Shaping a minibinder against RlpA

The surface this binder covers is made largely of loops and short strands, where aromatic rings and prolines lie among charged side chains, with a hydrophobic helical stretch near the start of the chain. It belongs to RlpA, an endolytic peptidoglycan transglycosylase from Alphaproteobacteria.

The target sequence: MVSTVRHALFTLAVTAGLAASGLGATDAQARGAHAQSGVASWYGPGFQGRRTANGERFNTHAMTAAHRTLPFGTRVRVTNRTNGRSVVVRINDRGPFVGGRVIDLSNASARALGVSGTARVSLARL

The starting binder, 80 residues long: SLEEQIKQLKKMVEYHKDRIEIVEKELKKYRKKLKKDPNDKEAKLYVEIFEEMLVGYKAGLKEFKKLLKEAIEALKEEQQ

The binder meets this surface with two helices. Helix 1 reaches target F47, D93 and F97, while helix 2 lies against target W42, Y43 and R101. All structures here are predictions, and each effect on binding is computed from the modelled interface rather than measured. Every design is built on and compared with the parent sequence, meaning the best one so far.

1. R19K, in helix 1, ranks worse. Lysine keeps arginine's contact with target F47 and its hydrogen bond to the target R51 backbone, but loses the salt bridge to target D93. The shorter side chain may fit this site less well, though one substitution cannot show that the bridge is the reason.

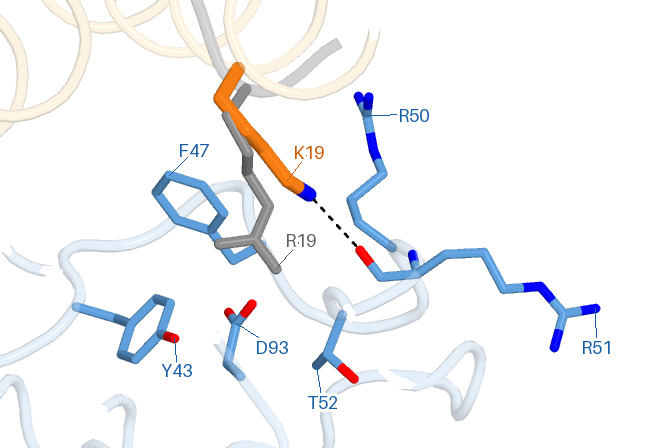
R19K, with the old side chain in gray, the new one in orange, and target residues including F47, R51 and D93 in blue. Each close-up shows one of several predicted models, with close polar atoms joined by dashes; only those that persist from model to model count as bonds in the text.

2. K41E, in helix 2, has a neutral predicted effect. Neither side chain holds a lasting contact with the target, which probably explains why the charge reversal is tolerated.

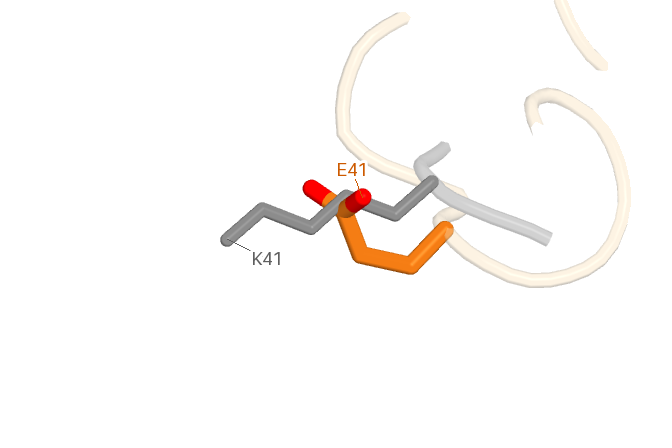
K41E, with no target residue near enough to draw.

3. M53K, in helix 2, is favored by the calculation and enters the parent sequence. Lysine lies against target Y43 and F47 as methionine did, and adds a hydrogen bond to the target W42 backbone and a salt bridge to target D104. Binder E52 also gains contact with target V98. A polar tip plausibly suits this partly polar site.

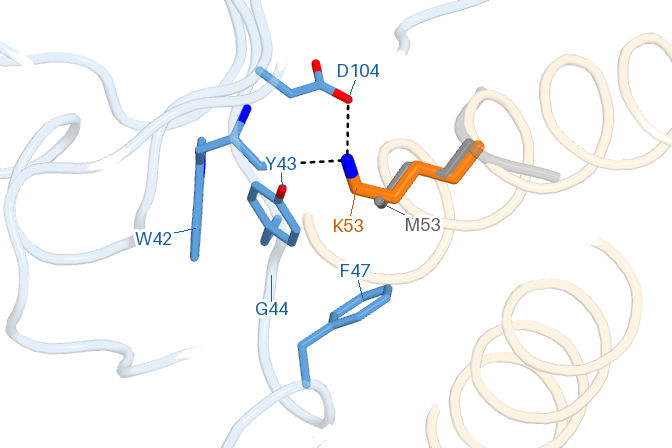
M53K beside target W42, Y43, F47 and D104.

4. K53S ranks about level, so lysine stays. Serine gives up all of lysine's contacts, and the binder shifts, bringing its V23 onto target F47 and taking its E52 off target V98. The salt bridge therefore looks dispensable: either the new packing compensates, or the earlier gain owes something to removing methionine.

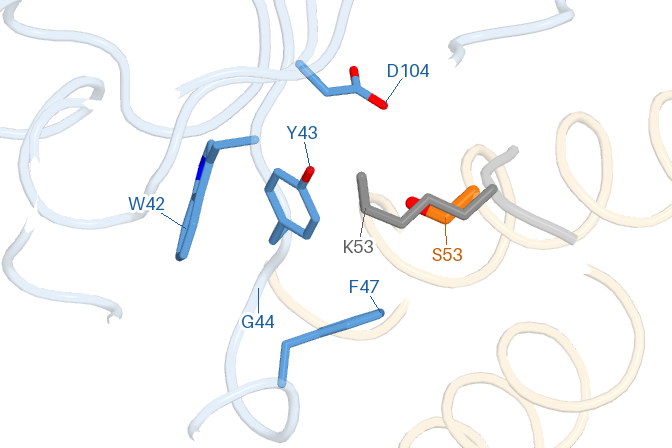
K53S beside target W42, Y43, F47 and D104.

5. Y30R/K53R/Y57F ranks far worse. In helix 1, R30 only grazes target P45, where tyrosine sat snugly, and in helix 2, F57 loses a faint contact with target F47. Binder R53 keeps lysine's hydrogen bond and salt bridge, but leaves target F47 and comes near the positive charge of target R101. The binder also moves. Repulsion and lost packing may both contribute, and no one change can be blamed.

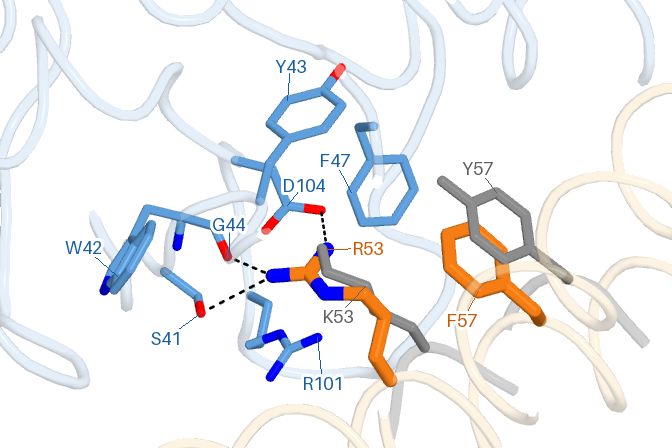
K53R and Y57F with target W42, F47, R101 and D104.

6. F50L/E52I/G56D, all in helix 2, has a large positive predicted effect, and all three changes carry forward. Binder D56 rests against target P96 and V98 and forms a salt bridge to target R101, despite the nearby negative charge of target D104. Binder I52 gives up glutamate's bridge to that arginine, and L50 keeps target P45 but loses target G44. The binder resettles, gaining contacts with target W42, F47 and G117, while its K53 loses a hydrogen bond. Position 56 may be a better place for the acid, but the changes are not tested separately.

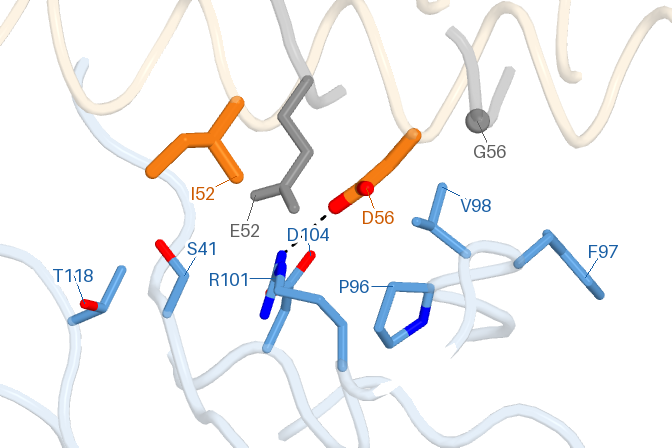
G56D and E52I with target P96, V98, R101 and D104.

7. V47I/L54R/V55A, in helix 2, leaves the ranking essentially unchanged. Binder positions 47 and 54 have no stable target contact before or after, and alanine at 55 loses only a light touch on target V98.

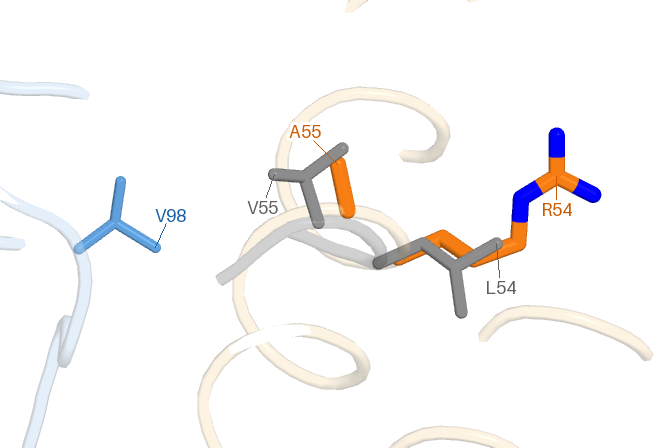
V55A and L54R near target V98.

8. H16L, in helix 1, ranks better and joins the parent sequence. Both side chains lie against target F97, but nonpolar leucine may suit the ring better. The binder also shifts so that its D56 meets target F97 and hydrogen bonds to the backbone of target F97 and V98. Part of the benefit may thus arise on the other helix.

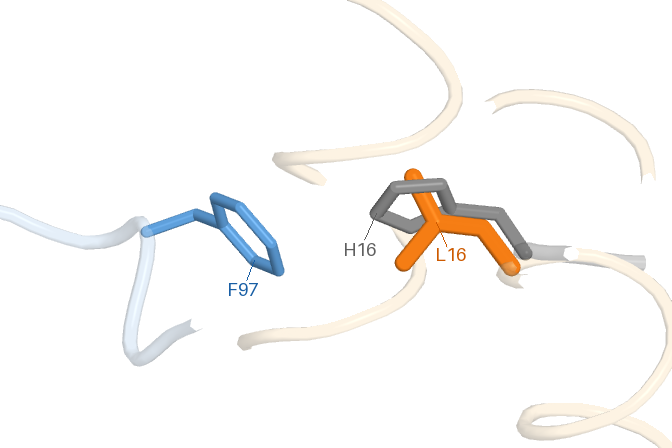
H16L next to target F97.

9. I22G/E26H/Y30W, in helix 1, is neither favored nor disfavored. Glycine loses contact with target F47 and R50, histidine keeps target G46 but not P45, and tryptophan takes over tyrosine's place on target P45. Helix 2 loses contacts with target S116 and R101. A new salt bridge from binder D18 to target R50 may offset these losses.

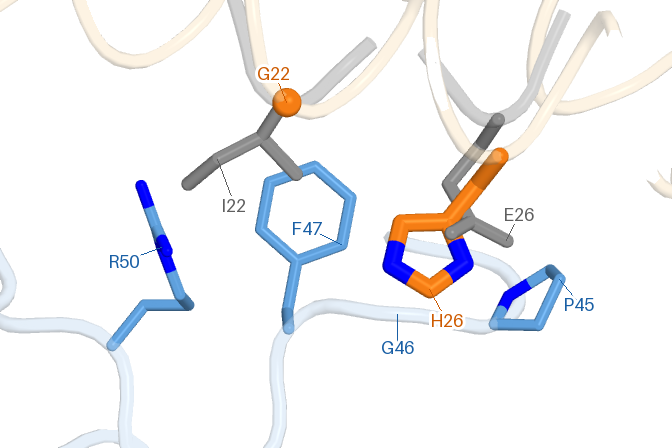
E26H and I22G with target P45, G46, F47 and R50.

10. R19H ranks about the same as the parent sequence, which keeps its arginine. Histidine holds on to target F47 and the target R51 backbone but lacks the bridge to target D93. Lysine makes the same contacts and ranks worse, albeit in an earlier parent sequence, so the contacts do not explain the difference.

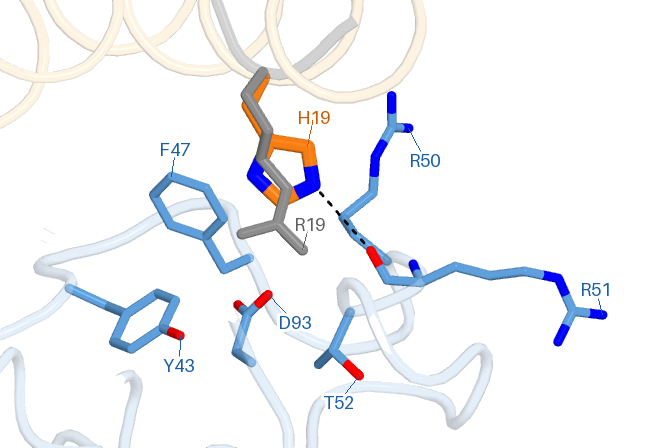
R19H among target F47, R51 and D93.

11. For E26A, in helix 1, the predicted effect is neutral. Glutamate lies along target P45 and G46, whereas alanine just brushes the proline. Binder D18 again pairs with target R50, perhaps making up the difference.

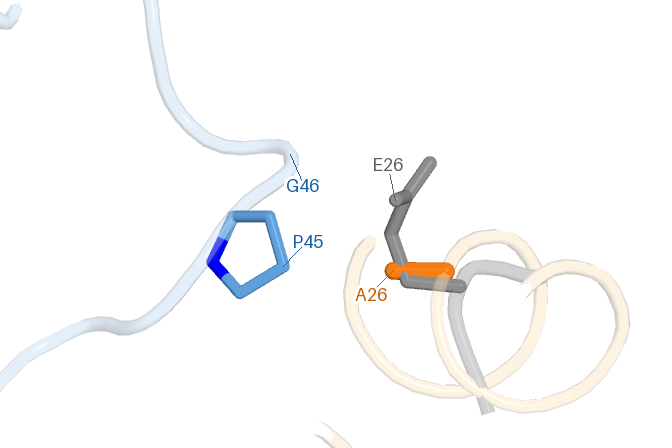
E26A beside target P45 and G46.

12. I22E makes little difference to the ranking. This helix 1 position stays against target R50 and gains a salt bridge to it, but lets go of target F47, while binder I52 loses target R101. Charge pairing and lost packing seem to balance.

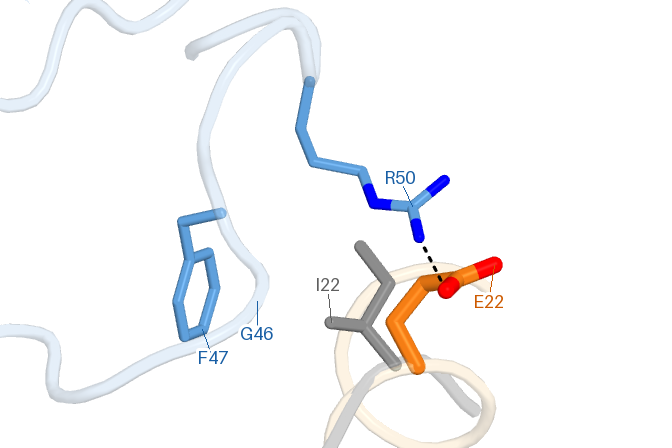
I22E with target G46, F47 and R50.

13. Q8I, early in helix 1, ranks level. Glutamine hardly reaches target L18 and isoleucine makes no lasting contact, so little appears to be at stake.

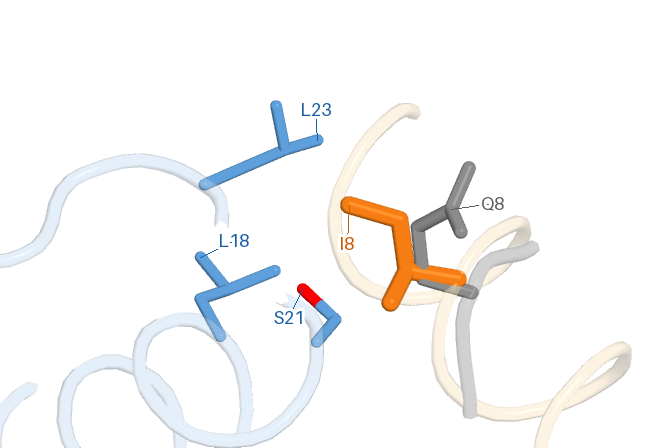
Q8I near target L18, S21 and L23.

14. I52L, in helix 2, is neutral in the calculation. Both isomers rest against target R101, as might be expected of so conservative a swap. Elsewhere, binder Q8 gains target L18 and binder M12 loses target R94.

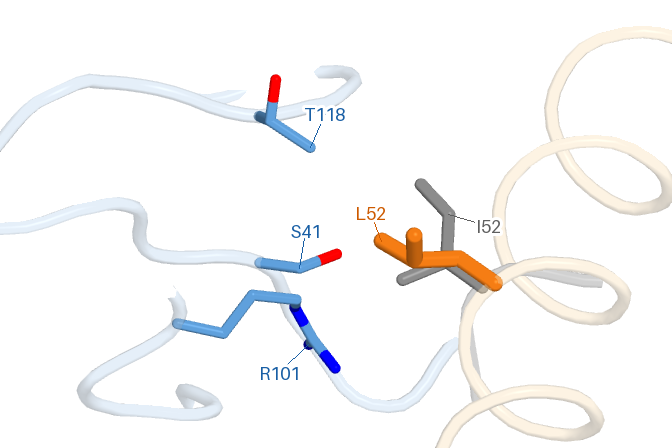
I52L with target S41, R101 and T118.

15. L67H, late in helix 2, has no appreciable predicted effect. In this parent sequence leucine only skims target F10, so histidine gives up little by making no stable contact.

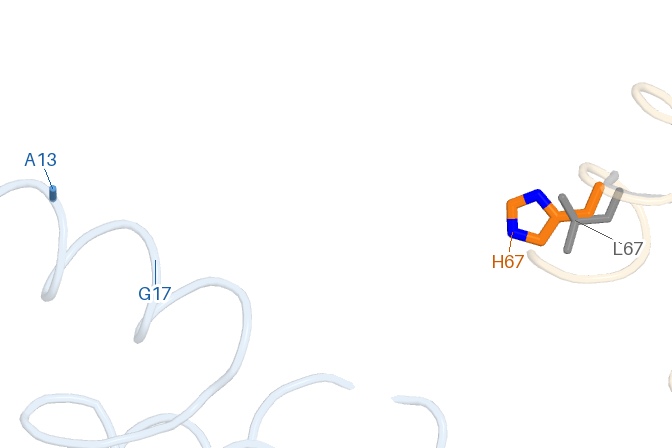
L67H near target A13 and G17.

16. L50F restores the starting residue and ranks about the same. The ring covers target G44 as well as P45, while binder V23, E26 and I49 lose their contacts with target F47, P45 and G117, respectively. This suggests that F50L is not the main source of the gain in design 6.

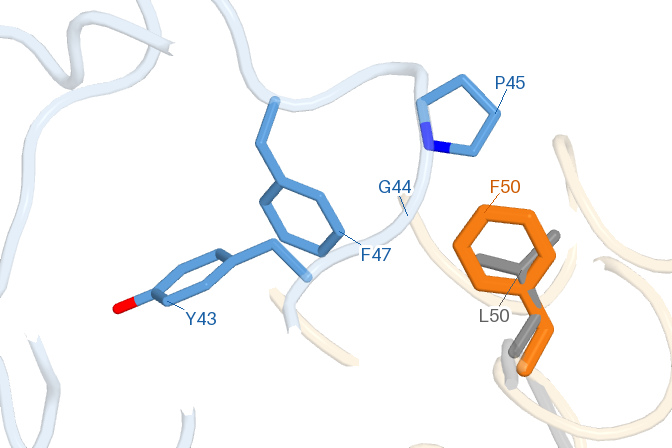
L50F beside target Y43, G44, P45 and F47.

17. D56F is strongly disfavored by the calculation. Phenylalanine retains only the contact with target V98. It loses the packing against target P96 and F97, the hydrogen bonds to that loop's backbone and the salt bridge to target R101. Although the loop's side chains are hydrophobic, its backbone and the neighboring arginine apparently call for a small acid. New binder contacts with target F10 and L18 do not compensate.

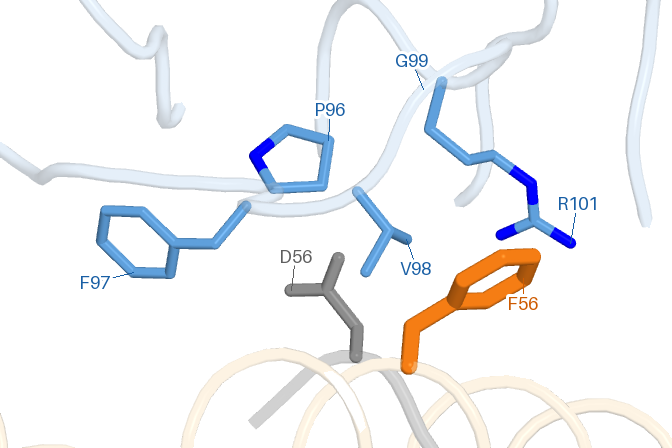
D56F with target P96, F97, V98 and R101.

18. For G60R, in helix 2, the predicted effect is large and negative. Arginine settles against target F97, which glycine scarcely reaches, and binder F64 loses its own contact with that ring. The long, charged side chain may crowd a hydrophobic patch. That explanation is tentative, since the binder also gains contacts with target G46 and R50, and its D56 no longer sits close to target D104.

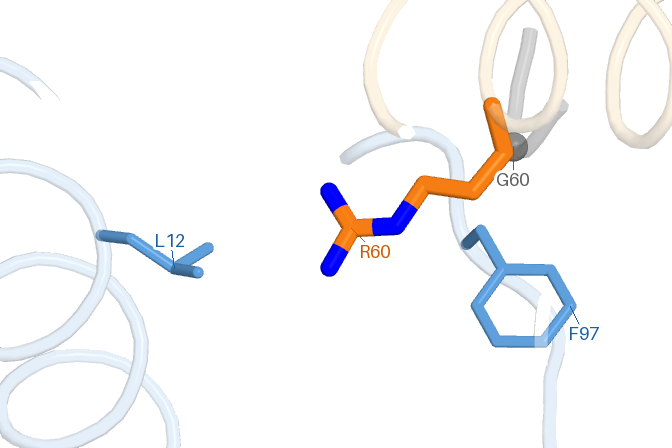
G60R with target L12 and F97.

19. K66E, in helix 2, ranks on a par with the parent sequence. Neither residue engages the target, so the charge here seems to matter little.

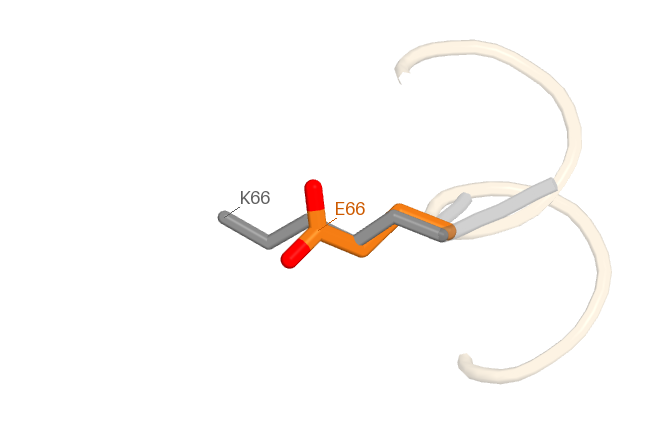
K66E, with no target residue close enough to show.

The best design overall is design 8, which carries H16L/F50L/E52I/M53K/G56D. It ranks far better than the starting binder, and its interface is predicted with confidence.

Its sequence: SLEEQIKQLKKMVEYLKDRIEIVEKELKKYRKKLKKDPNDKEAKLYVEILEIKLVDYKAGLKEFKKLLKEAIEALKEEQQ

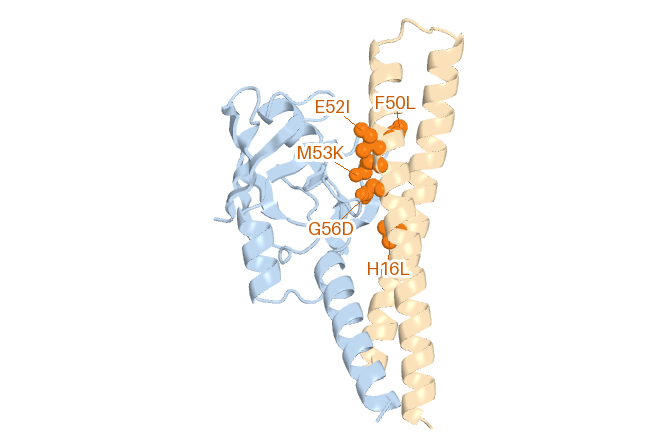
The whole final complex, with the target in pale blue, the binder in pale orange and the side chains that differ from the start as orange spheres.

The predictions favor a binder that meets the target loop from P96 to V98 with both polar and nonpolar groups. Aspartate at binder position 56 hydrogen bonds to the loop's backbone and pairs with target R101. Leucine is preferred to histidine at binder position 16, where it joins M12 and F64 around target F97. At binder position 53, near target Y43 and D104, a polar side chain is favored over methionine, with serine doing about as well as lysine.

The rest of the modelled interface rests largely on binder L45, Y46 and I49 against target W42, and on binder Y15 and R19 near target D93. Of these only position 19 is varied, and it favors arginine or histidine. Binder positions 22, 26, 50 and 52 touch the target but tolerate substitution, and changes at positions with little or no contact bring no predicted gain.

The calculation argues against a bulky hydrophobic ring at binder position 56, arginine in place of glycine at 60, the combination Y30R/K53R/Y57F and, less strongly, lysine at 19.